# A minibinder for a DUF2922 domain-containing protein

The target was a DUF2922 domain-containing protein from Clostridia.

Target sequence: MKVLEMIFTNQQGKNVTIRVREPKEGLTKAEVDAVMNLIVTKNIFTSNGGDLVAVKGSRIVDRIVTEF

Starting binder sequence: SEREERRRRIREFAFEILEEIQDIALSSEDEDEIRRAIKRIKERLREEIRRRRRERRRRQPEVERDDEDEDLRLLEEAMSVLIPLVFTLYLPAQ

All structures and outcomes described here came from computational prediction, and none was measured in an experiment.

## Helix 1 and its neighbors

The first variant combined Q22W and L26K in helix 1 of the binder, and it ranked far lower than the starting design, which remained the parent. Q22 had rested against the target's V20 and hydrogen-bonded to R21, including its backbone, whereas W22 found no lasting partner. L26 had lain against the target's R21 and E22, but K26 only grazed E22. The indole may have been too bulky, and the lysine may have been repelled by R21.

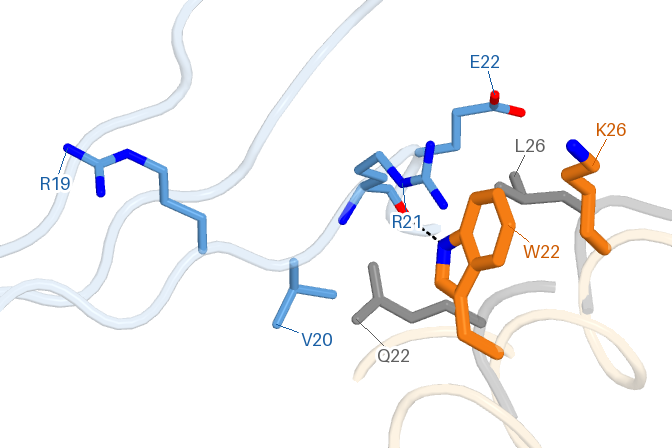
Q22W and L26K beside target residues R19 to E22, with old side chains in gray, new ones in orange and the target's residues in blue. The close-ups each come from a single predicted structure, whose polar contacts are dashed; a bond that most other predictions lack is treated as absent in the text.

R11K with Q22V gave a predicted gain and became the parent. R11 had touched only the target's T46. K11 lay along I44, F45 and T46 and formed a salt bridge with D51, suggesting that the slimmer lysine suited this loop. V22 gave up the glutamine's hydrogen bonds and only brushed V20 and R21, while the binder's E19 lost its salt bridge to R21. The new contacts point to K11 as the source of the gain, although neither substitution was tested alone.

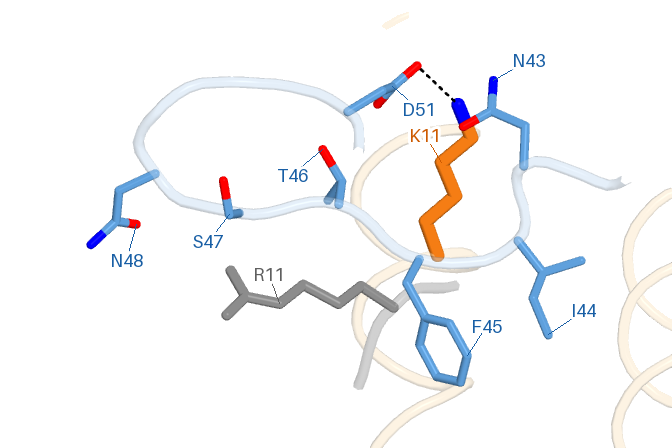
R11K beside the target's N43 to N48 and D51.

Predicted binding was much weaker when V22L was paired with V81L in helix 3, so both were dropped. L22 made firmer contact with the target's V20. V81 had nestled among the target's L38, I39, K42 and I44, and L81 kept all but K42. Elsewhere, the binder's A14 and L82 lost I44, and its L89 lost L4. A longer side chain at 81 may have shifted the helix, though the local contacts hardly explain so large a loss.

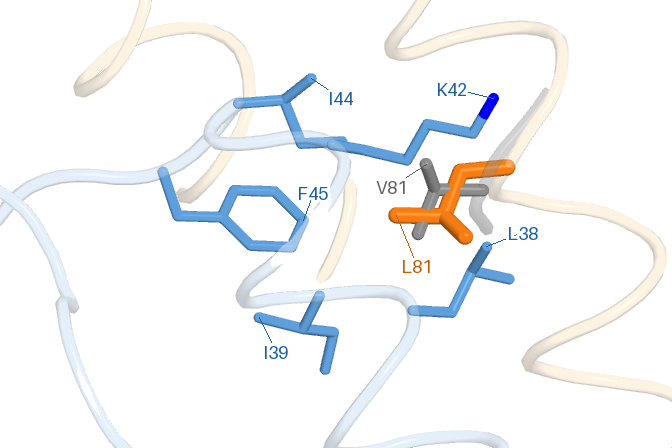
V81L among the target's L38, I39, K42, I44 and F45.

L26V alone left the ranking about where it was, and the parent was kept. Valine met the target's R21 and E22 just as leucine had, so these contacts apparently did not need leucine's full length.

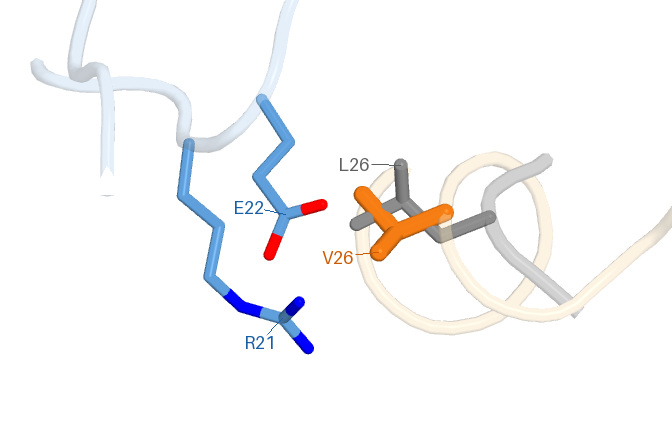
L26V next to the target's R21 and E22.

The predicted effect of F15M with L26I was also neutral, and neither was adopted. I26 preserved the contacts with the target's R21 and E22. F15 had spanned the target's I18 and F45, while M15 reached only F45. A flexible, fairly large hydrophobic side chain therefore seemed an acceptable stand-in for the ring.

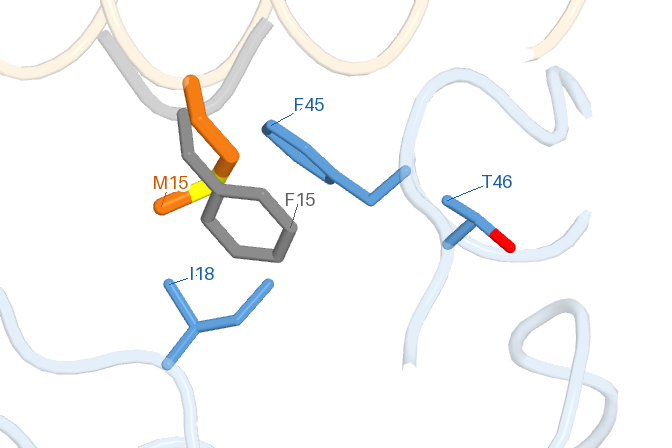
F15M near the target's I18, F45 and T46.

With L26A, predicted affinity rose, and this variant became the parent. Even alanine still touched the target's R21 and E22. The new contacts appeared farther along helix 1, where K11 hydrogen-bonded to the target's N43, including its backbone, and L18 met F45, although A14 lost I44. Alanine favors helices, and its small size may have let this one settle closer to the target. As the only substitution, it could be credited with the gain.

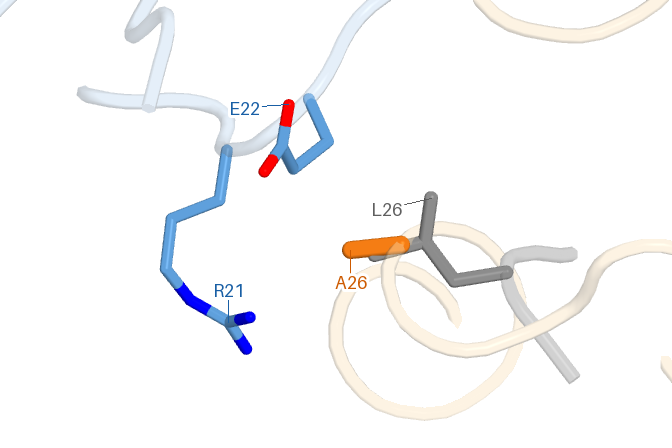
L26A next to the target's R21 and E22.

## The end of helix 3 and the target's loops

T88R and Y90N, near the end of helix 3, together produced a large predicted loss and were discarded. R88 retained threonine's contacts with the target's E31 and V35 and its backbone hydrogen bond to K24. Y90 had covered the target's V20, E22 and P23 while hydrogen-bonding to the backbone of R21. N90 bonded to the backbones of R21 and E22 but no longer covered that surface, and the binder's L91 lost its backbone bond to K24. An added polar bond was probably poor compensation for the aromatic ring, though the arginine may have contributed to the loss.

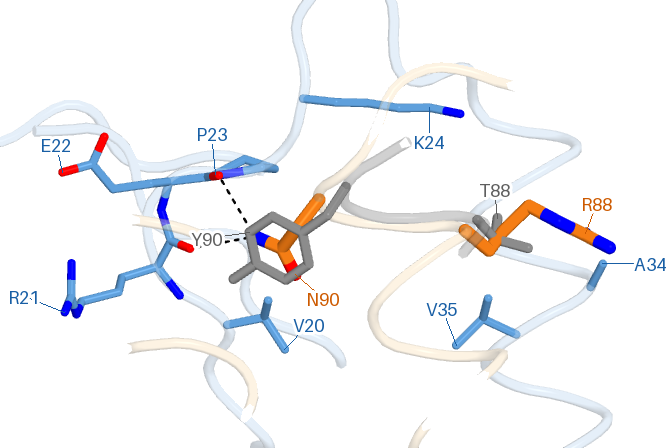
Y90N and T88R with the target's V20 to K24, A34 and V35.

The next variant carried F15A in helix 1 and A93Q in the binder's terminal loop, and it ranked far below the parent. A15 still touched the target's F45 but not I18. Position 93 was marginal with either residue, with Q93 merely skimming the target's E31. The binder's R7 gained a salt bridge to D51, but K11 lost its bond to the N43 backbone and E77 lost K42. Since methionine at 15 had also let go of I18 without evident cost, the likelier problem was too little hydrophobic bulk beside F45.

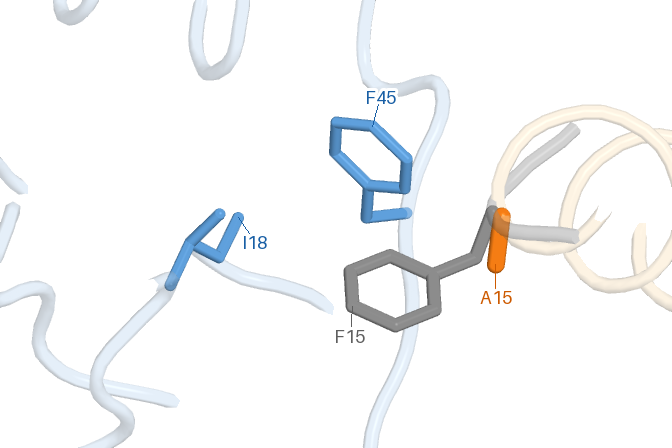
F15A beside the target's I18 and F45.

## Side chains facing R21, F45 and K42

Predicted affinity fell with D23L and L74A, and the parent stood. D23, in helix 1, had formed a salt bridge with the target's R21, which leucine could only brush. L74, in helix 3, had made slight contact with the target's N43 and I44, and alanine made none that lasted. The binder's E77 also lost K42, and A78 lost I44. Removing the charge that complemented R21 was a plausible cause, though the trouble could have come from either helix.

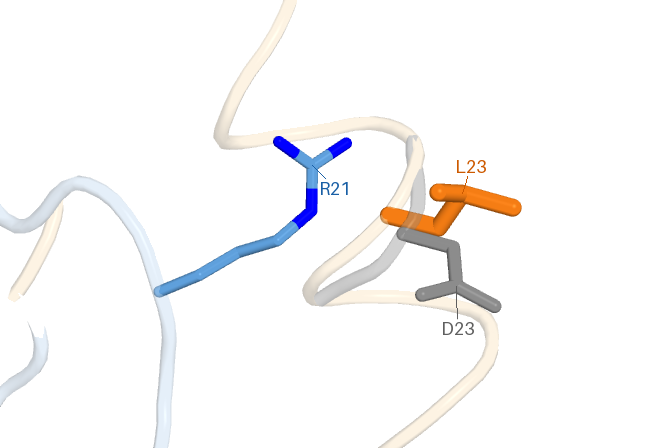
D23L beside the target's R21.

L18Y with L74W placed aromatic rings on both helices and had a negative predicted effect, so neither was retained. Y18 kept leucine's contact with the target's F45 and added I18, while W74 leaned on N43. However, the binder's V22 lost V20, A26 lost E22, and E77 no longer lay against K42. The larger rings may have made their own contacts at the price of holding other residues away.

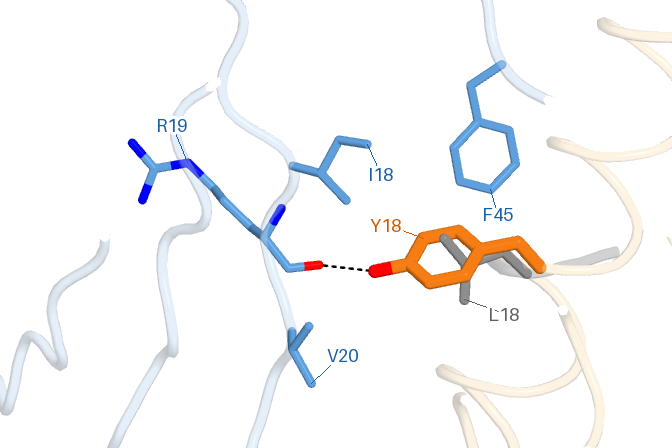
L18Y with the target's I18, R19, V20 and F45.

Combining L18E and D23Y made predicted binding much weaker than the parent's. Neither new side chain held on to the target, so both the L18 contact with F45 and the D23 salt bridge to R21 disappeared. The binder's K11 and F15 lost contacts too. The chemistry looked mismatched at both sites, with a carboxylate offered to a hydrophobic patch and an uncharged ring to an arginine.

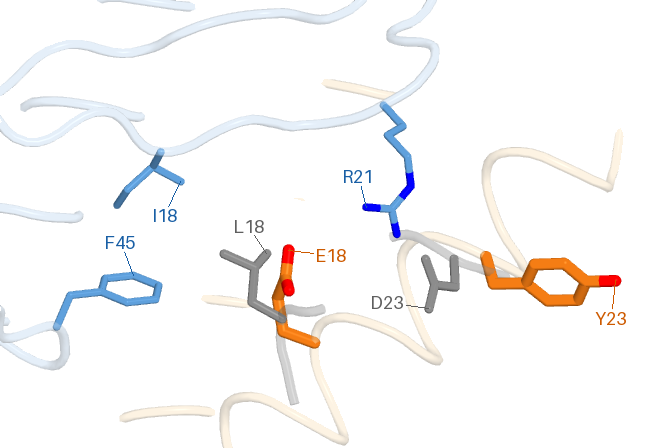
L18E and D23Y with the target's I18, R21 and F45.

E77Y and V81I, both in helix 3, ranked lower together and were set aside. Y77 still lay against the target's K42 but could not reproduce the glutamate's salt bridge. I81 kept the target's L38, K42 and I44 while losing I39, and the neighboring A78 lost I44. As with leucine earlier, one extra carbon at 81 may have spoiled a close fit, although the missing charge offered another explanation.

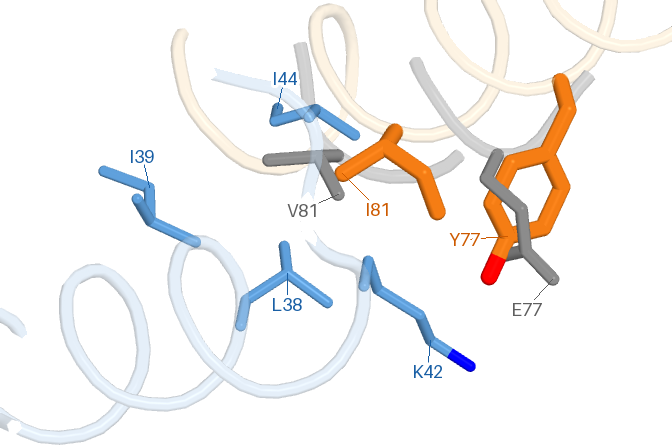
V81I and E77Y among the target's L38, I39, K42 and I44.

A large predicted loss followed A26N with E77G, leaving the parent unchanged. N26 exchanged alanine's contacts with the target's R21 and E22 for a hydrogen bond to the R21 backbone. G77 abandoned K42 and only grazed I44, and K11 lost its bond to the N43 backbone. Asparagine and especially glycine are poorer helix formers than the residues they replaced, so less stable helices may have compounded the lost contacts.

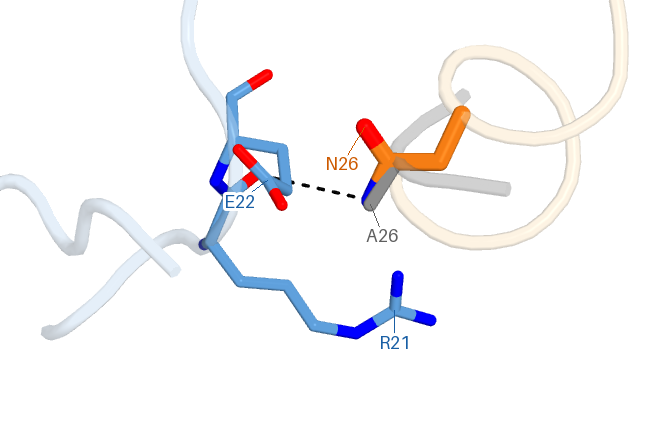
A26N next to the target's R21 and E22.

## Helix 3 along the target's helix

L74N with P84L made no appreciable difference to predicted binding, and the pair was not carried forward. N74 lost leucine's faint contacts with the target's N43 and I44, while L84 touched L38 as proline had. Both positions seemed tolerant, which suggested that the earlier losses involving position 74 owed more to the accompanying substitutions. V81 also lost the target's I39 here, so that contact alone was probably not decisive.

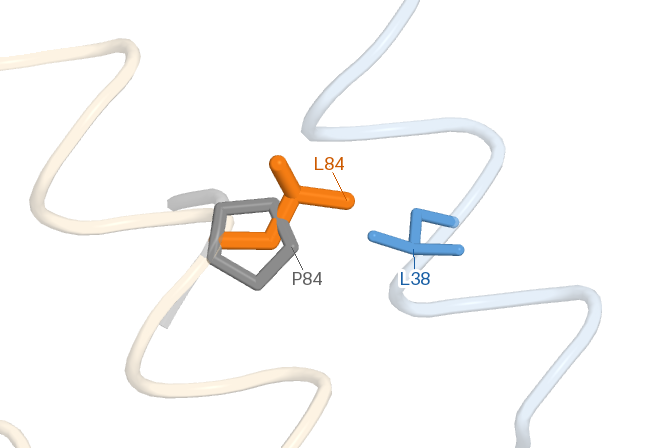
P84L beside the target's L38.

For S80D with V81I, the predicted effect was strongly negative, and both were rejected. S80 had been in light contact with the target's K42, but D80 made no persistent contact despite its complementary charge. I81 again missed I39, and E77 lost K42 entirely, leaving that lysine without its salt bridge. Every enlargement of V81 had now appeared in a lower-ranking variant, though always alongside another substitution.

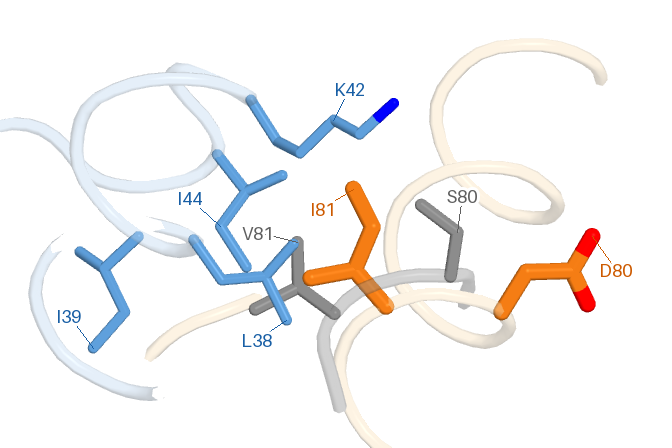
V81I and S80D among the target's L38, I39, K42 and I44.

S80E with L89F ranked higher and replaced the parent. E80 formed a salt bridge with the target's K42, probably because glutamate reaches farther than aspartate, while E77 gave up its own bridge to that lysine. F89 preserved leucine's contacts with the target's L4, V20, L27 and V35 and the backbone hydrogen bond with K24, and it extended to M6 and V32. This hydrophobic pocket apparently had room for a ring. Because the salt bridge had essentially changed hands, fuller packing was the likelier source of the gain, but the two substitutions were not separated.

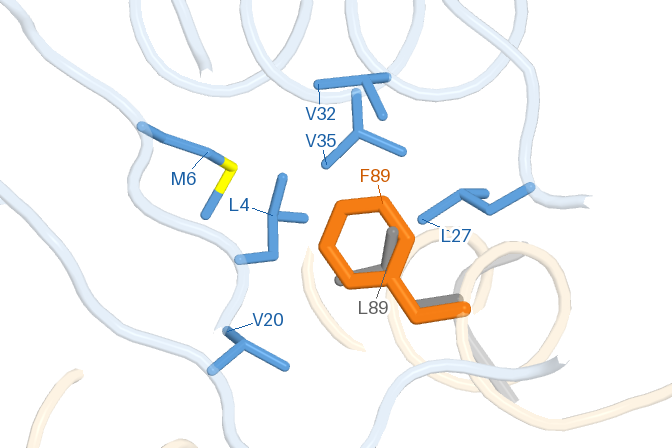
L89F among the target's L4, M6, V20, L27, V32 and V35.

## The whole interface

That last variant was the best overall. It carried R11K, Q22V, L26A, S80E and L89F, ranked far higher than the starting design, and had a confidently predicted interface.

Final binder sequence: SEREERRRRIKEFAFEILEEIVDIAASSEDEDEIRRAIKRIKERLREEIRRRRRERRRRQPEVERDDEDEDLRLLEEAMEVLIPLVFTFYLPAQ

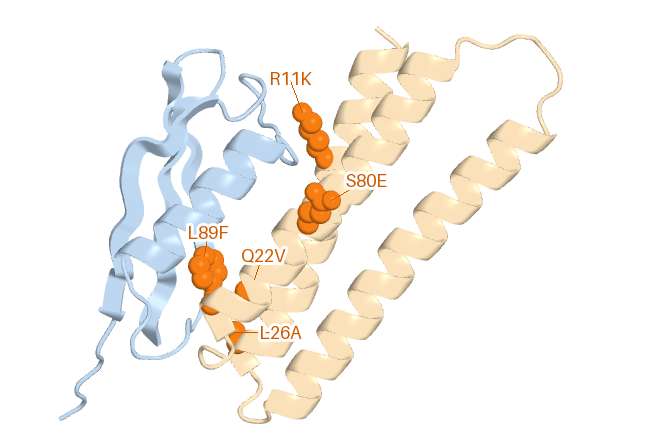
The final complex, with the target in pale blue, the binder in pale orange and side chains that differ from the start as orange spheres.

On helix 1, the predictions favored lysine at 11 to engage the target's N43 to T46 loop and D51, with sizeable hydrophobic residues at 15 and 18 against F45. They also favored a compact valine at 22, an acid at 23 facing R21, and alanine at 26.

On helix 3, they favored glutamate within reach of the target's K42, valine at 81 between L38 and I44, phenylalanine at 89 in the hydrophobic pocket, and tyrosine at 90 over V20 and P23. Binder residues 88, 89 and 91 also held K24 through backbone hydrogen bonds, while positions 74 and 84 appeared permissive.

Although the evidence came from paired substitutions, the predictions argued against enlarging 22 or 81, cutting back the side chains at 15 or 90, putting charge or a larger ring at 18, and removing the acid at 23. They likewise disfavored lysine or asparagine at 26, tyrosine or glycine at 77, and aspartate at 80.